The target is a transcriptional regulator of the XRE family, or possibly one domain of it. Its binding site is a largely helical surface with a loop along one edge, and the binder is a nanobody (VHH).

Target sequence: MSDEKKFDFKKHWLGLSPDEREAFADEAGTTSHYIQTHLTGRRKMPGKRLMDGLFKACRSREWTKSKPELVLFFYDR

Starting binder sequence: EVQLVESGGGLVQAGGSLRLSCAASGFSFDVLLEGWYRQAPGKQRVVVASIADDGSTYYANSVKGRFTISRDNAKNTVYLQMNSLKPEDTAVYYCARLEVYRNILNASWGQGTQVTVSS

A model of the two together, with the target as the first chain:
């Protein structure tokens, strides 16, 4: 029996407009190119500093309030 | 290197409770996430509950409302309180810690503790 949808960072990210992606990336302390190409495309794992920035940007947009959900998306995908 | 040792597993009747402990020792880096995974026979290891460095938590839907993860920093120990146990919770439970050292993620795993829930 499947549960509710898991948190999906990539789905939220792909749903952003180009301007929204730039704003997200700026808040997270990275570039929209890095998120698109390396985090969602090549599935690189963020380090602690970048993970904290990504979480800040996710939380401010109410994508998740749970840091473990974000970490698990990247670790366990 | 951190060493993780689970304890508290065993045999319990459905509806019962168990409390798992995960004691950490040794040299530790920046901890990103601590948690519990379980693996039932013939199935993949899946996350059950996690707690991040900011204290926020995650629970798999199958255990929400029944399991509680907590951390005692003074004892360097993470707990999983498991209530209202079901036969479907039968598995080997592993604790895991995700740490960061010089921007490299390192995952450490315990040896596992068996939980068996009889009907």
């Amino acid at each position: 029996m499947s549960d509710e949808k898991k948190f999906d960072f990539k789905k939220h990210w792909l749903g952003l407009s180009p301007d929204e992606r730039e704003a997200f990336a700026d808040e997270a302390g990275t570039t929209s190119h890095y998120i698109q190409t390396h985090l969602t495309g090549r599935r690189k794992m963020p380090g602690k500093r970048l993970m904290d920035g990504l979480f800040k940007a996710c939380r401010s947009r109410e994508w998740t309030k749970s840091k473990p959900e974000l970490v698990l998306f990247f670790y366990d995908r | 290197e951190v060493q993780l040792v689970e304890s508290g597993g065993g045999l319990v009747q459905a509806g019962g409770s168990l409390r798992l402990s995960c004691a950490a020792s040794g040299f530790s880096f920046d901890v990103l996430l601590e948690g519990w995974y379980r693996q039932a026979p013939g199935k993949q290891r899946v996350v059950v509950a996690s707690i991040a460095d900011d204290g926020s938590t995650y629970y798999a839907n199958s255990v929400k409302g029944r399991f509680t993860i907590s951390r005692d920093n003074a004892k360097n120990t993470v707990y999983l309180q498991m209530n209202s146990l079901k036969p479907e919770d039968t598995a080997v439970y592993y604790c895991a810690r995700l740490e960061v050292y010089r921007n490299i993620l390192n995952a450490s795993w315990g040896q596992g503790t068996q939980v068996t829930v009889s009907s």

Residues are numbered sequentially along each chain, without an antibody numbering scheme. All structures and binding effects described here are computed, and none is measured.

The target's helices present a nonpolar patch made of M51, P68, V71, L72 and Y75, bordered by K48, K67 and the loop from K44 to G47. From the starting binder's CDR1, L32 and L33 lie on the patch and D30 rests against target K48. In CDR2, D53 forms salt bridges with target K48 and K67, while in CDR3, L98 and L105 meet target Y75. Each variant is built on the best design so far, the baseline, and compared with it.

L98F in the binder is expected to lower affinity for the target. Both leucine and phenylalanine at this CDR3 position rest on target Y75. With the ring in place, binder S50 gains contact with target P68, and binder S56 loses its hydrogen bond to the backbone of target K67. The larger, stiffer side chain may shift how the binder sits. The baseline keeps L98.

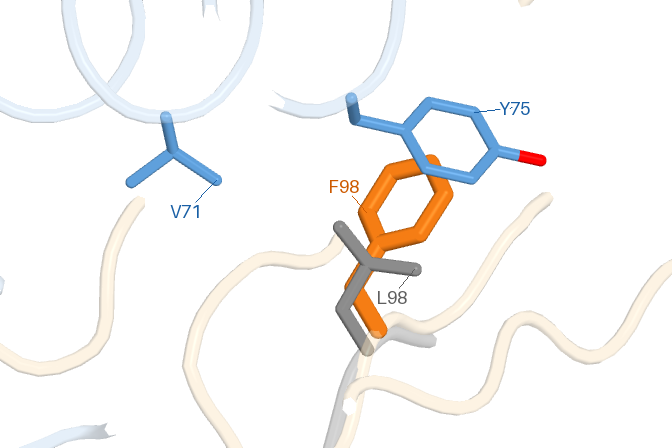
L98F beside target V71 and Y75, with the old side chain in gray, the new one in orange and target residues in blue. Dashes in these pictures mark polar contacts in a single prediction; the text follows the consensus of the predictions, so the two can differ.

In the prediction, Y58S renders the binder about as sticky toward the target as before. The CDR2 tyrosine covers target P68, E69 and L72, whereas serine reaches only P68, and the hydrogen bonds from binder S56 and T57 disappear. The contacts do not explain why these losses cost so little. The baseline is unchanged.

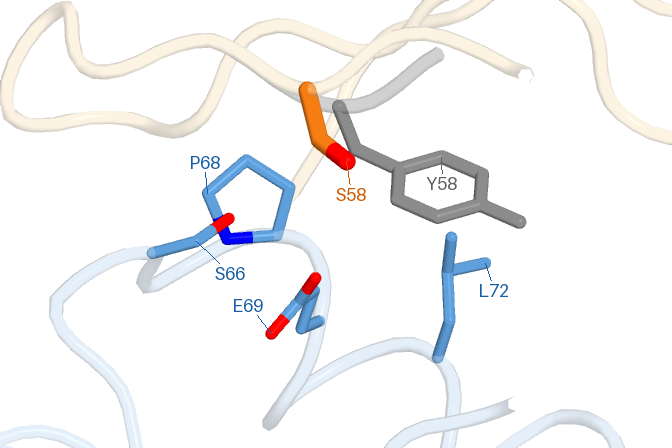
Y58S with target S66, P68, E69 and L72.

By the model's reckoning, the S56G/N106I variant is a stronger binder than the baseline. In CDR2, glycine gives up the serine's hydrogen bond to the backbone of target K67 and only grazes P68. Binder position 106, in CDR3, has no lasting contact before or after. Glycine may let the loop turn more easily, but the contacts do not account for the gain, and neither substitution can be credited alone. Both are carried forward.

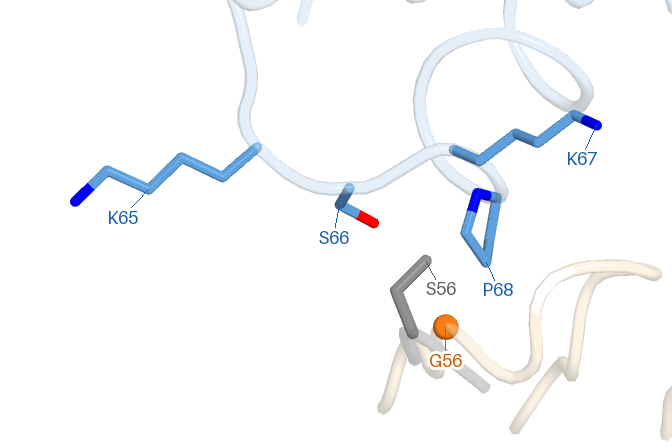
S56G near target K65, S66, K67 and P68.

L32I/L98N in the binder is expected to lower affinity sharply. Isoleucine in CDR1 keeps the leucine's contacts with target K48 and V71 but trades M51 for Y75. Asparagine in CDR3 still meets target Y75, now with a polar amide, and binder V100 loses target G47. Either the altered branching or the loss of nonpolar surface could be responsible, and neither substitution is kept.

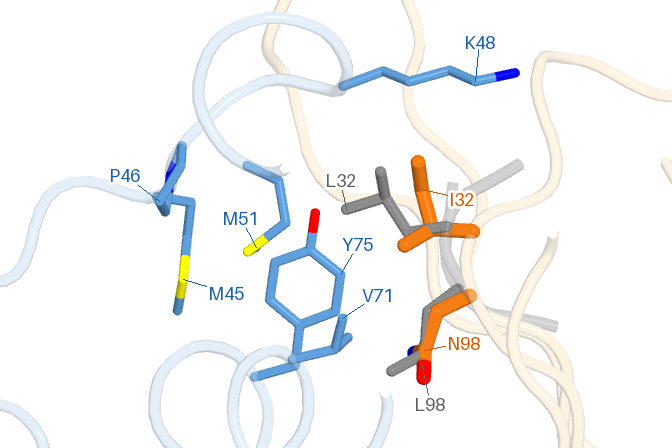
L32I/L98N among target M45, K48, M51, V71 and Y75.

As modelled, Y58L makes the binder stickier toward the target. Leucine retains the tyrosine's contacts with target P68 and E69 and lets go of L72. Since serine roughly matches tyrosine here, the ring seems dispensable, and a compact nonpolar side chain may simply fit better against the proline. Y58L joins the baseline.

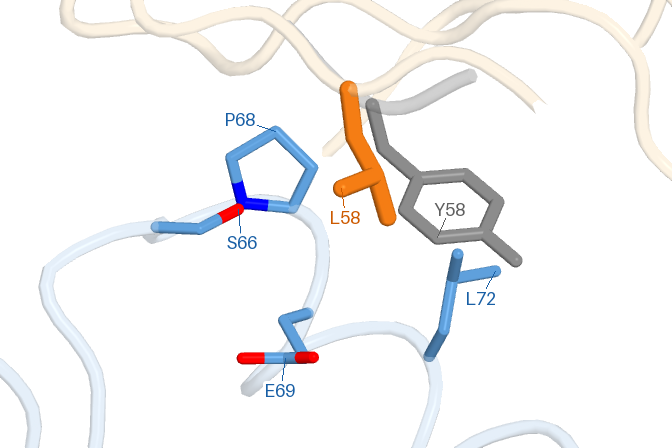
Y58L with target S66, P68, E69 and L72.

The L98Y/N103Y variant is computed to be a far weaker binder than the baseline. Tyrosine at 98 still lies against target Y75. Further along CDR3, N103 has been hydrogen bonding to the backbone of target M45 through both its main chain and its side chain, and tyrosine replaces this with contact against target K44. The lost bonds may matter, and L98F already suggests that a ring suits position 98 poorly, but the effects cannot be separated. The pair is dropped.

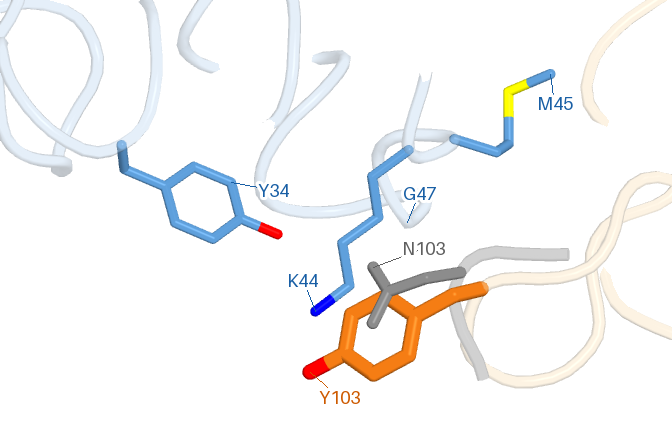
N103Y beside target Y34, K44, M45 and G47.

V31D/V100S in the binder is expected to raise affinity for the target. Position 31, in CDR1, only brushes target K48 with either side chain. In CDR3, valine lies against target M45 and G47, while serine stays on M45 and hydrogen bonds to its backbone. Binder D30 also gains a bond to the backbone of target K48, and binder L32 reaches target M45, although binder N103 loses its side-chain bond and binder D53 its packing against target K48. A small hydroxyl plausibly suits exposed loop backbone, but V31D may contribute too. Both enter the baseline.

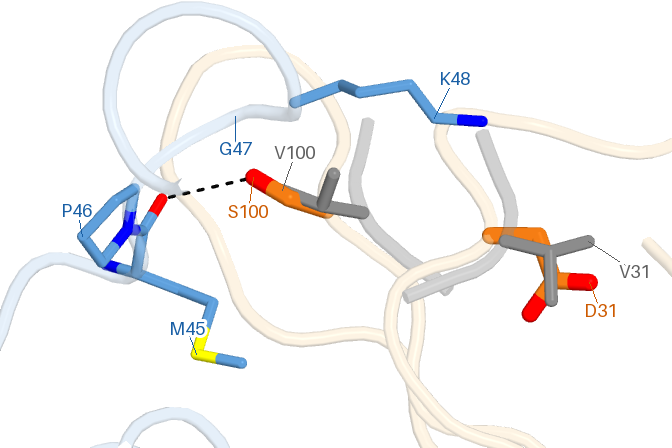
V31D/V100S along target M45, P46, G47 and K48.

D30W is predicted to leave the binder much less sticky. Tryptophan still leans on target K48 but lacks the aspartate's hydrogen bond to its backbone. Binder S100 switches its bond from target M45 to K48, while binder L32 loses target M45 and binder N103 loses target K44. The bulky ring in CDR1 seems to unsettle the fit along the target loop, and D30 stays.

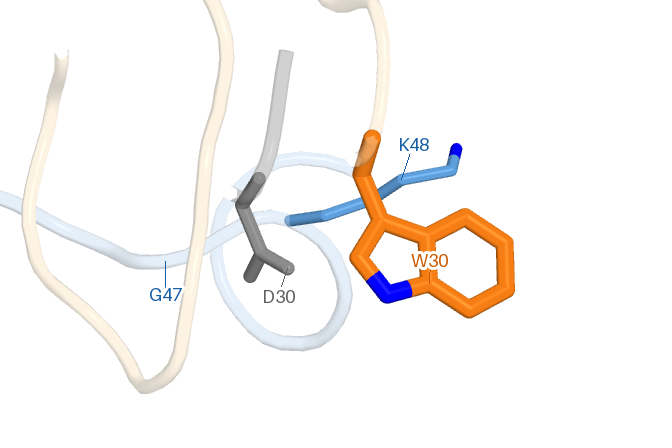
D30W next to target G47 and K48.

By the model's estimate, the L32V variant binds more weakly than the baseline. Leucine spans target M45, K48, M51 and V71, whereas the shorter valine reaches neither methionine. Binder D30 also loses its hydrogen bond, and binder S100 again shifts its bond to target K48. Leucine's reach appears useful in filling this nonpolar hollow, and it is retained.

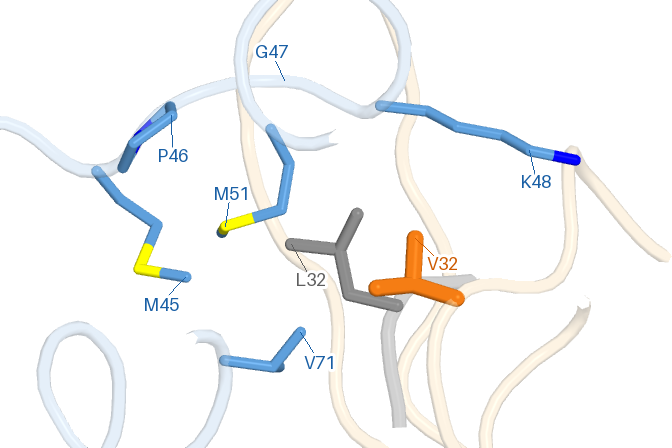
L32V among target M45, K48, M51 and V71.

D30S/T57W in the binder is expected to lower affinity greatly. Serine at 30 hardly reaches target K48, giving up the aspartate's packing and hydrogen bond, and binder L32 slips off target M45. In CDR2, where threonine only skims target S66 and P68, W57 makes a main-chain hydrogen bond to S66. The result agrees with D30W in suggesting a role for the aspartate, though the tryptophan may carry its own cost. Neither is adopted.

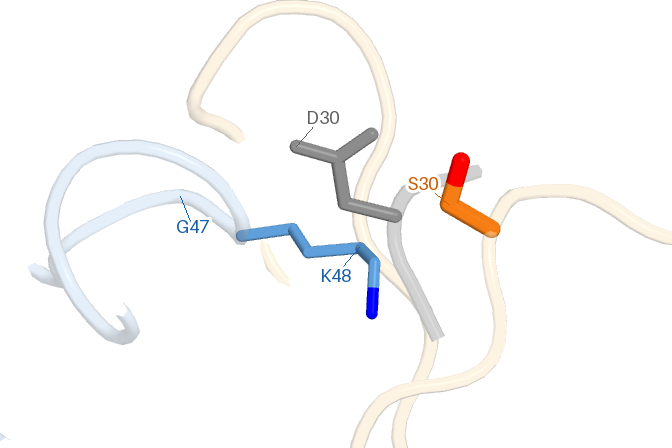
D30S next to target G47 and K48.

In the computation, S50I/A52I renders the binder far less sticky. Both CDR2 positions gain contact: I50 presses on target P68 and L72, which serine only grazes, and I52 adds target V71 to alanine's K67 and P68. However, binder D30 comes away from target K48, and binder L32 from target M51. Added bulk in one loop may prop another off the surface, so more local contact need not mean a better interface. The baseline stands.

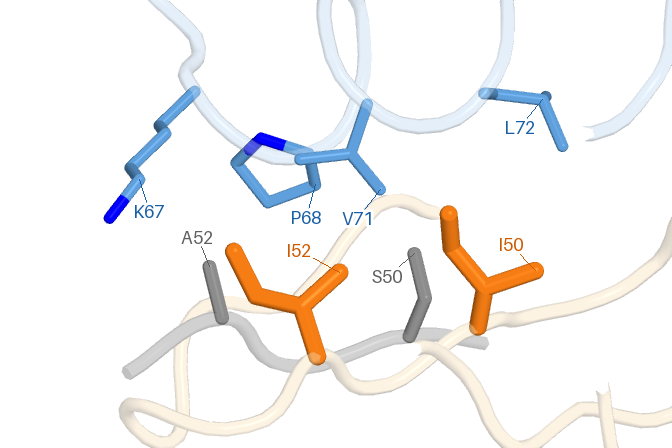
S50I/A52I against target K67, P68, V71 and L72.

The model rates the N103G variant about as good a binder as the baseline. Glycine loses the asparagine's contact with target K44 but preserves the backbone-to-backbone hydrogen bond with target M45. That bond needs no side chain, which may explain the tolerance. With no clear gain, the baseline keeps N103.

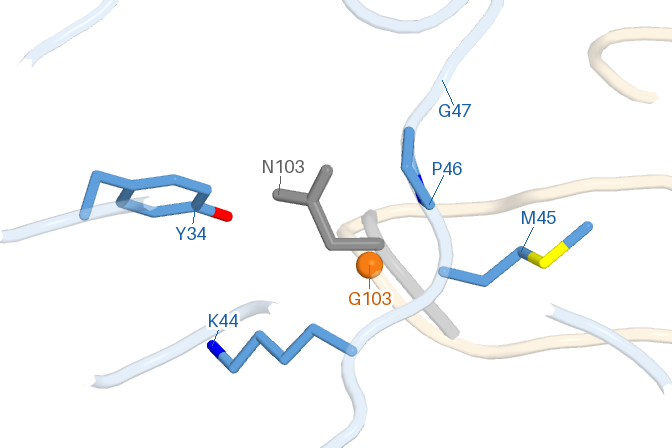
N103G beside target Y34 and the loop from K44 to G47.

L32F in the binder is expected to reduce affinity steeply. Phenylalanine touches everything leucine does and adds target G47, yet the hydrogen bonds from binder D30 and S100 to the target backbone are lost. The ring probably takes up too much room for its neighbours to bond. Together with L32V, this suggests a narrow size preference, and L32 remains.

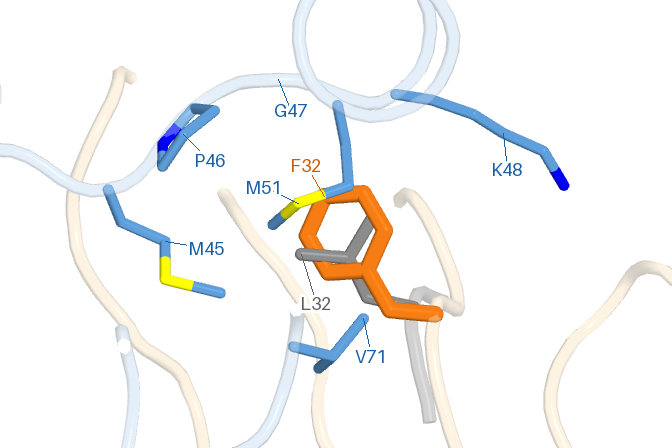
L32F among target M45, G47, K48, M51 and V71.

As predicted, S100T/N103G makes the binder less sticky toward the target. Threonine rests on target G47 and lacks the serine's bond to M45, while G103 now scarcely meets that methionine. Binder D30 loses its bond too, and binder L32 loses target V71. Because N103G alone is about neutral, threonine's extra methyl group is the likelier cause, by itself or in combination with the flexible glycine. The pair is set aside.

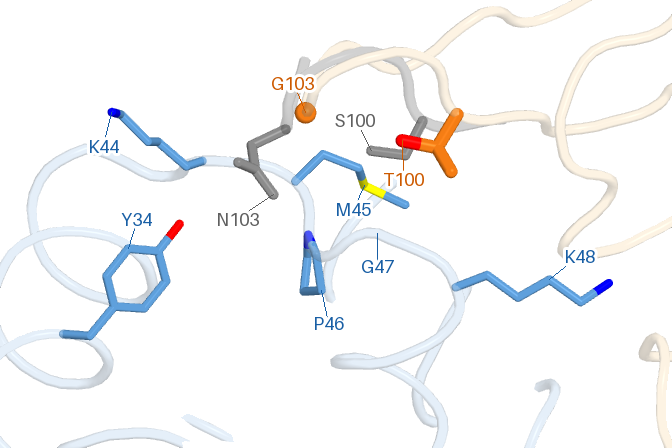
S100T/N103G with target Y34 and the stretch from K44 to K48.

By the model's reckoning, the T57V/I104T variant is a weaker binder than the baseline. Before and after, CDR2 position 57 only skims target S66 and P68, and CDR3 position 104 only skims target M45. The contacts offer no explanation for the decline, and neither substitution is kept.

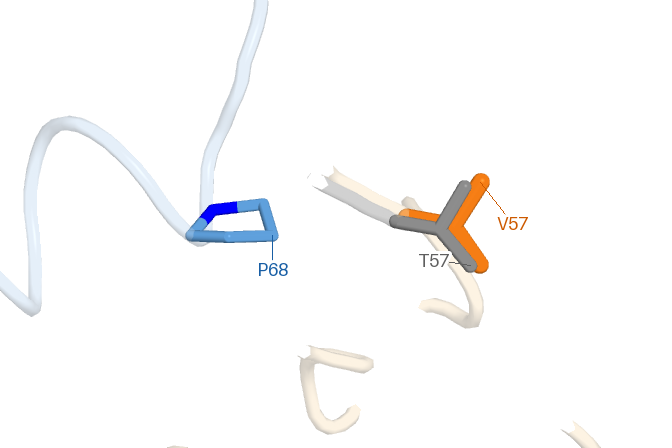
T57V near target P68.

L33S/S100L in the binder is expected to lower affinity by a wide margin. In CDR1, leucine covers target P68, V71 and L72, while serine makes only faint contact with V71. In CDR3, L100 spreads over target M45, G47 and K48 but has no hydroxyl to bond with the backbone. Binder L32 also loses target M45 and K48. Each substitution seems to mismatch its surface, one uncovering a nonpolar patch and the other removing a polar partner, though their shares are unknown. The baseline is unchanged.

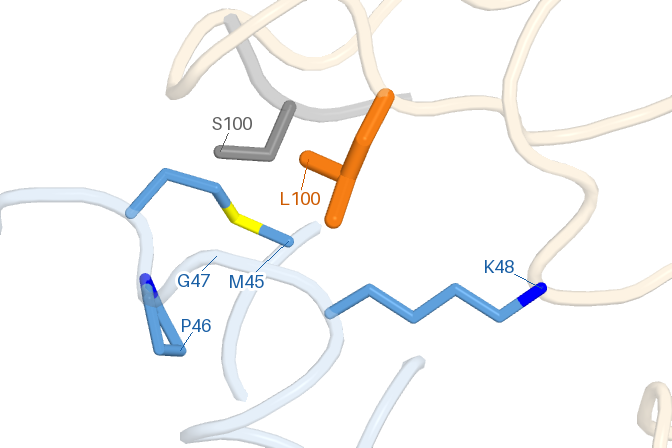
S100L along target M45, P46, G47 and K48.

L98E is predicted to render the binder far less sticky. Leucine lies against target Y75, but the glutamate variant cannot be placed reliably on the target, so its contacts are unknown. Burying a charge beside a nonpolar patch is generally costly, which is a plausible reason. L98 stays.

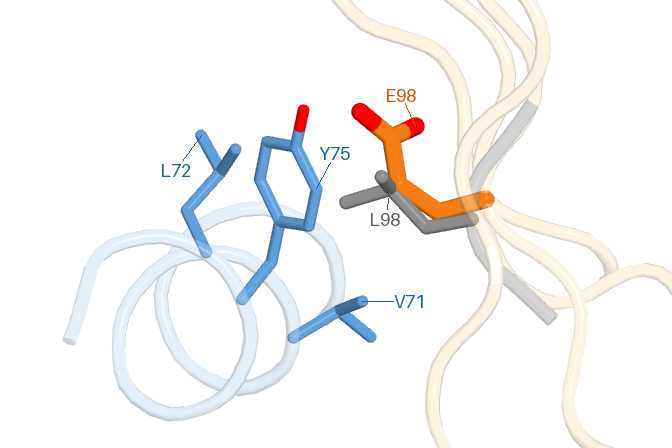
L98E with target V71, L72 and Y75.

The L33E/L105Q variant is modelled as a much weaker binder than the baseline. Binder L33 ordinarily covers target P68, V71 and L72, and L105 in CDR3 contacts target M45 and Y75. This variant also yields no trustworthy arrangement of the complex. Making both side chains polar presumably undermines the nonpolar packing, but neither can be blamed alone, and both leucines remain.

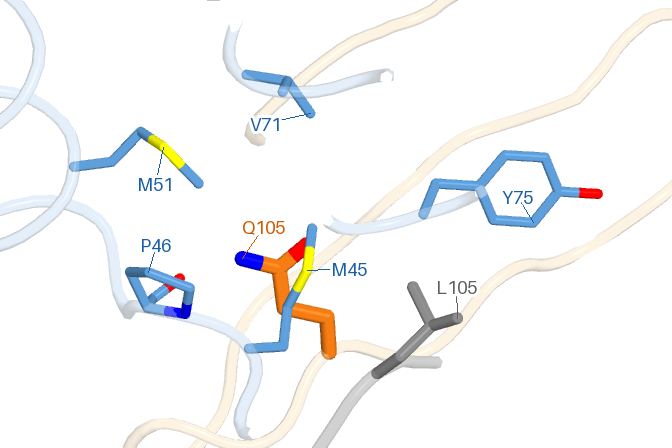
L105Q, with the variant overlaid on the baseline's pose, near target M45, M51, V71 and Y75.

A107L in the binder is expected to lower affinity substantially. The CDR3 alanine just brushes target Y75, and leucine makes fuller contact with it. Meanwhile binder D30 loses its bond to target K48, and binder L32 loses target M45 and M51. As with S50I/A52I, the extra bulk appears to come at the expense of CDR1, and the substitution is not kept.

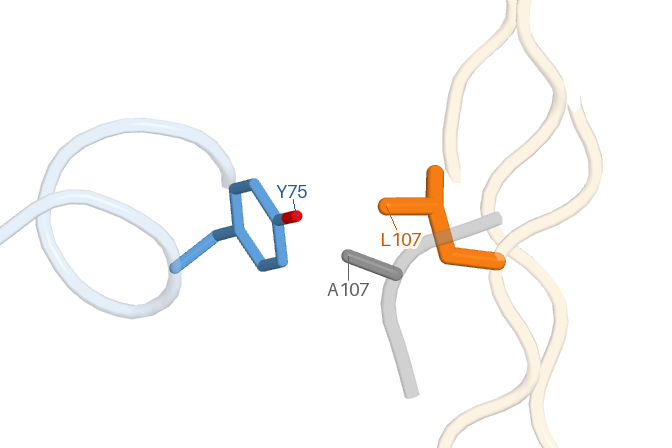
A107L beside target Y75.

The best design of the series is V31D/S56G/Y58L/V100S/N106I. It is predicted to bind far better than the starting design, and its interface is modelled with confidence.

Final binder sequence: EVQLVESGGGLVQAGGSLRLSCAASGFSFDDLLEGWYRQAPGKQRVVVASIADDGGTLYANSVKGRFTISRDNAKNTVYLQMNSLKPEDTAVYYCARLESYRNILIASWGQGTQVTVSS

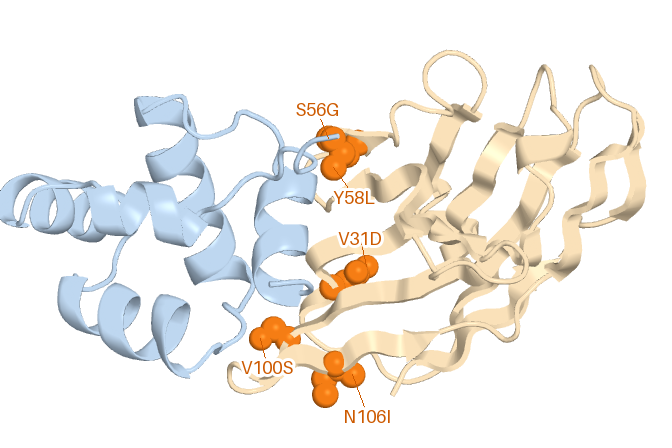
The whole final complex, with the target in pale blue, the binder in pale orange and side chains that differ from the start as orange spheres.

Against this target, the predictions favor leucines over the nonpolar patch. Binder L32 fits among target M45, K48, M51 and V71, binder L33 covers target P68, V71 and L72, and binder L98 and L105 meet target Y75. The evidence is most direct at 32, where smaller and larger side chains both fare worse, and at 98, where a ring or a charge does. Positions 33 and 105 are tested only in pairs. At binder position 58, leucine is also preferred to tyrosine beside target P68 and E69.

Around the patch, the predictions favor hydrogen bonds to the target's backbone: from an aspartate at binder position 30 to target K48, and from a serine at 100 and the main chain at 103 to target M45. The side chain at 103 appears to matter little. Binder D53 keeps its salt bridges with target K48 and K67 despite lying near the like-charged target D52, but no variant tests its worth.

Finally, the predictions favor small side chains at binder positions 50, 52 and 107, with the first two tested only together. They argue against polar or charged replacements for the central leucines, and against bulk that gains a local contact while drawing binder D30 and L32 away from their partners.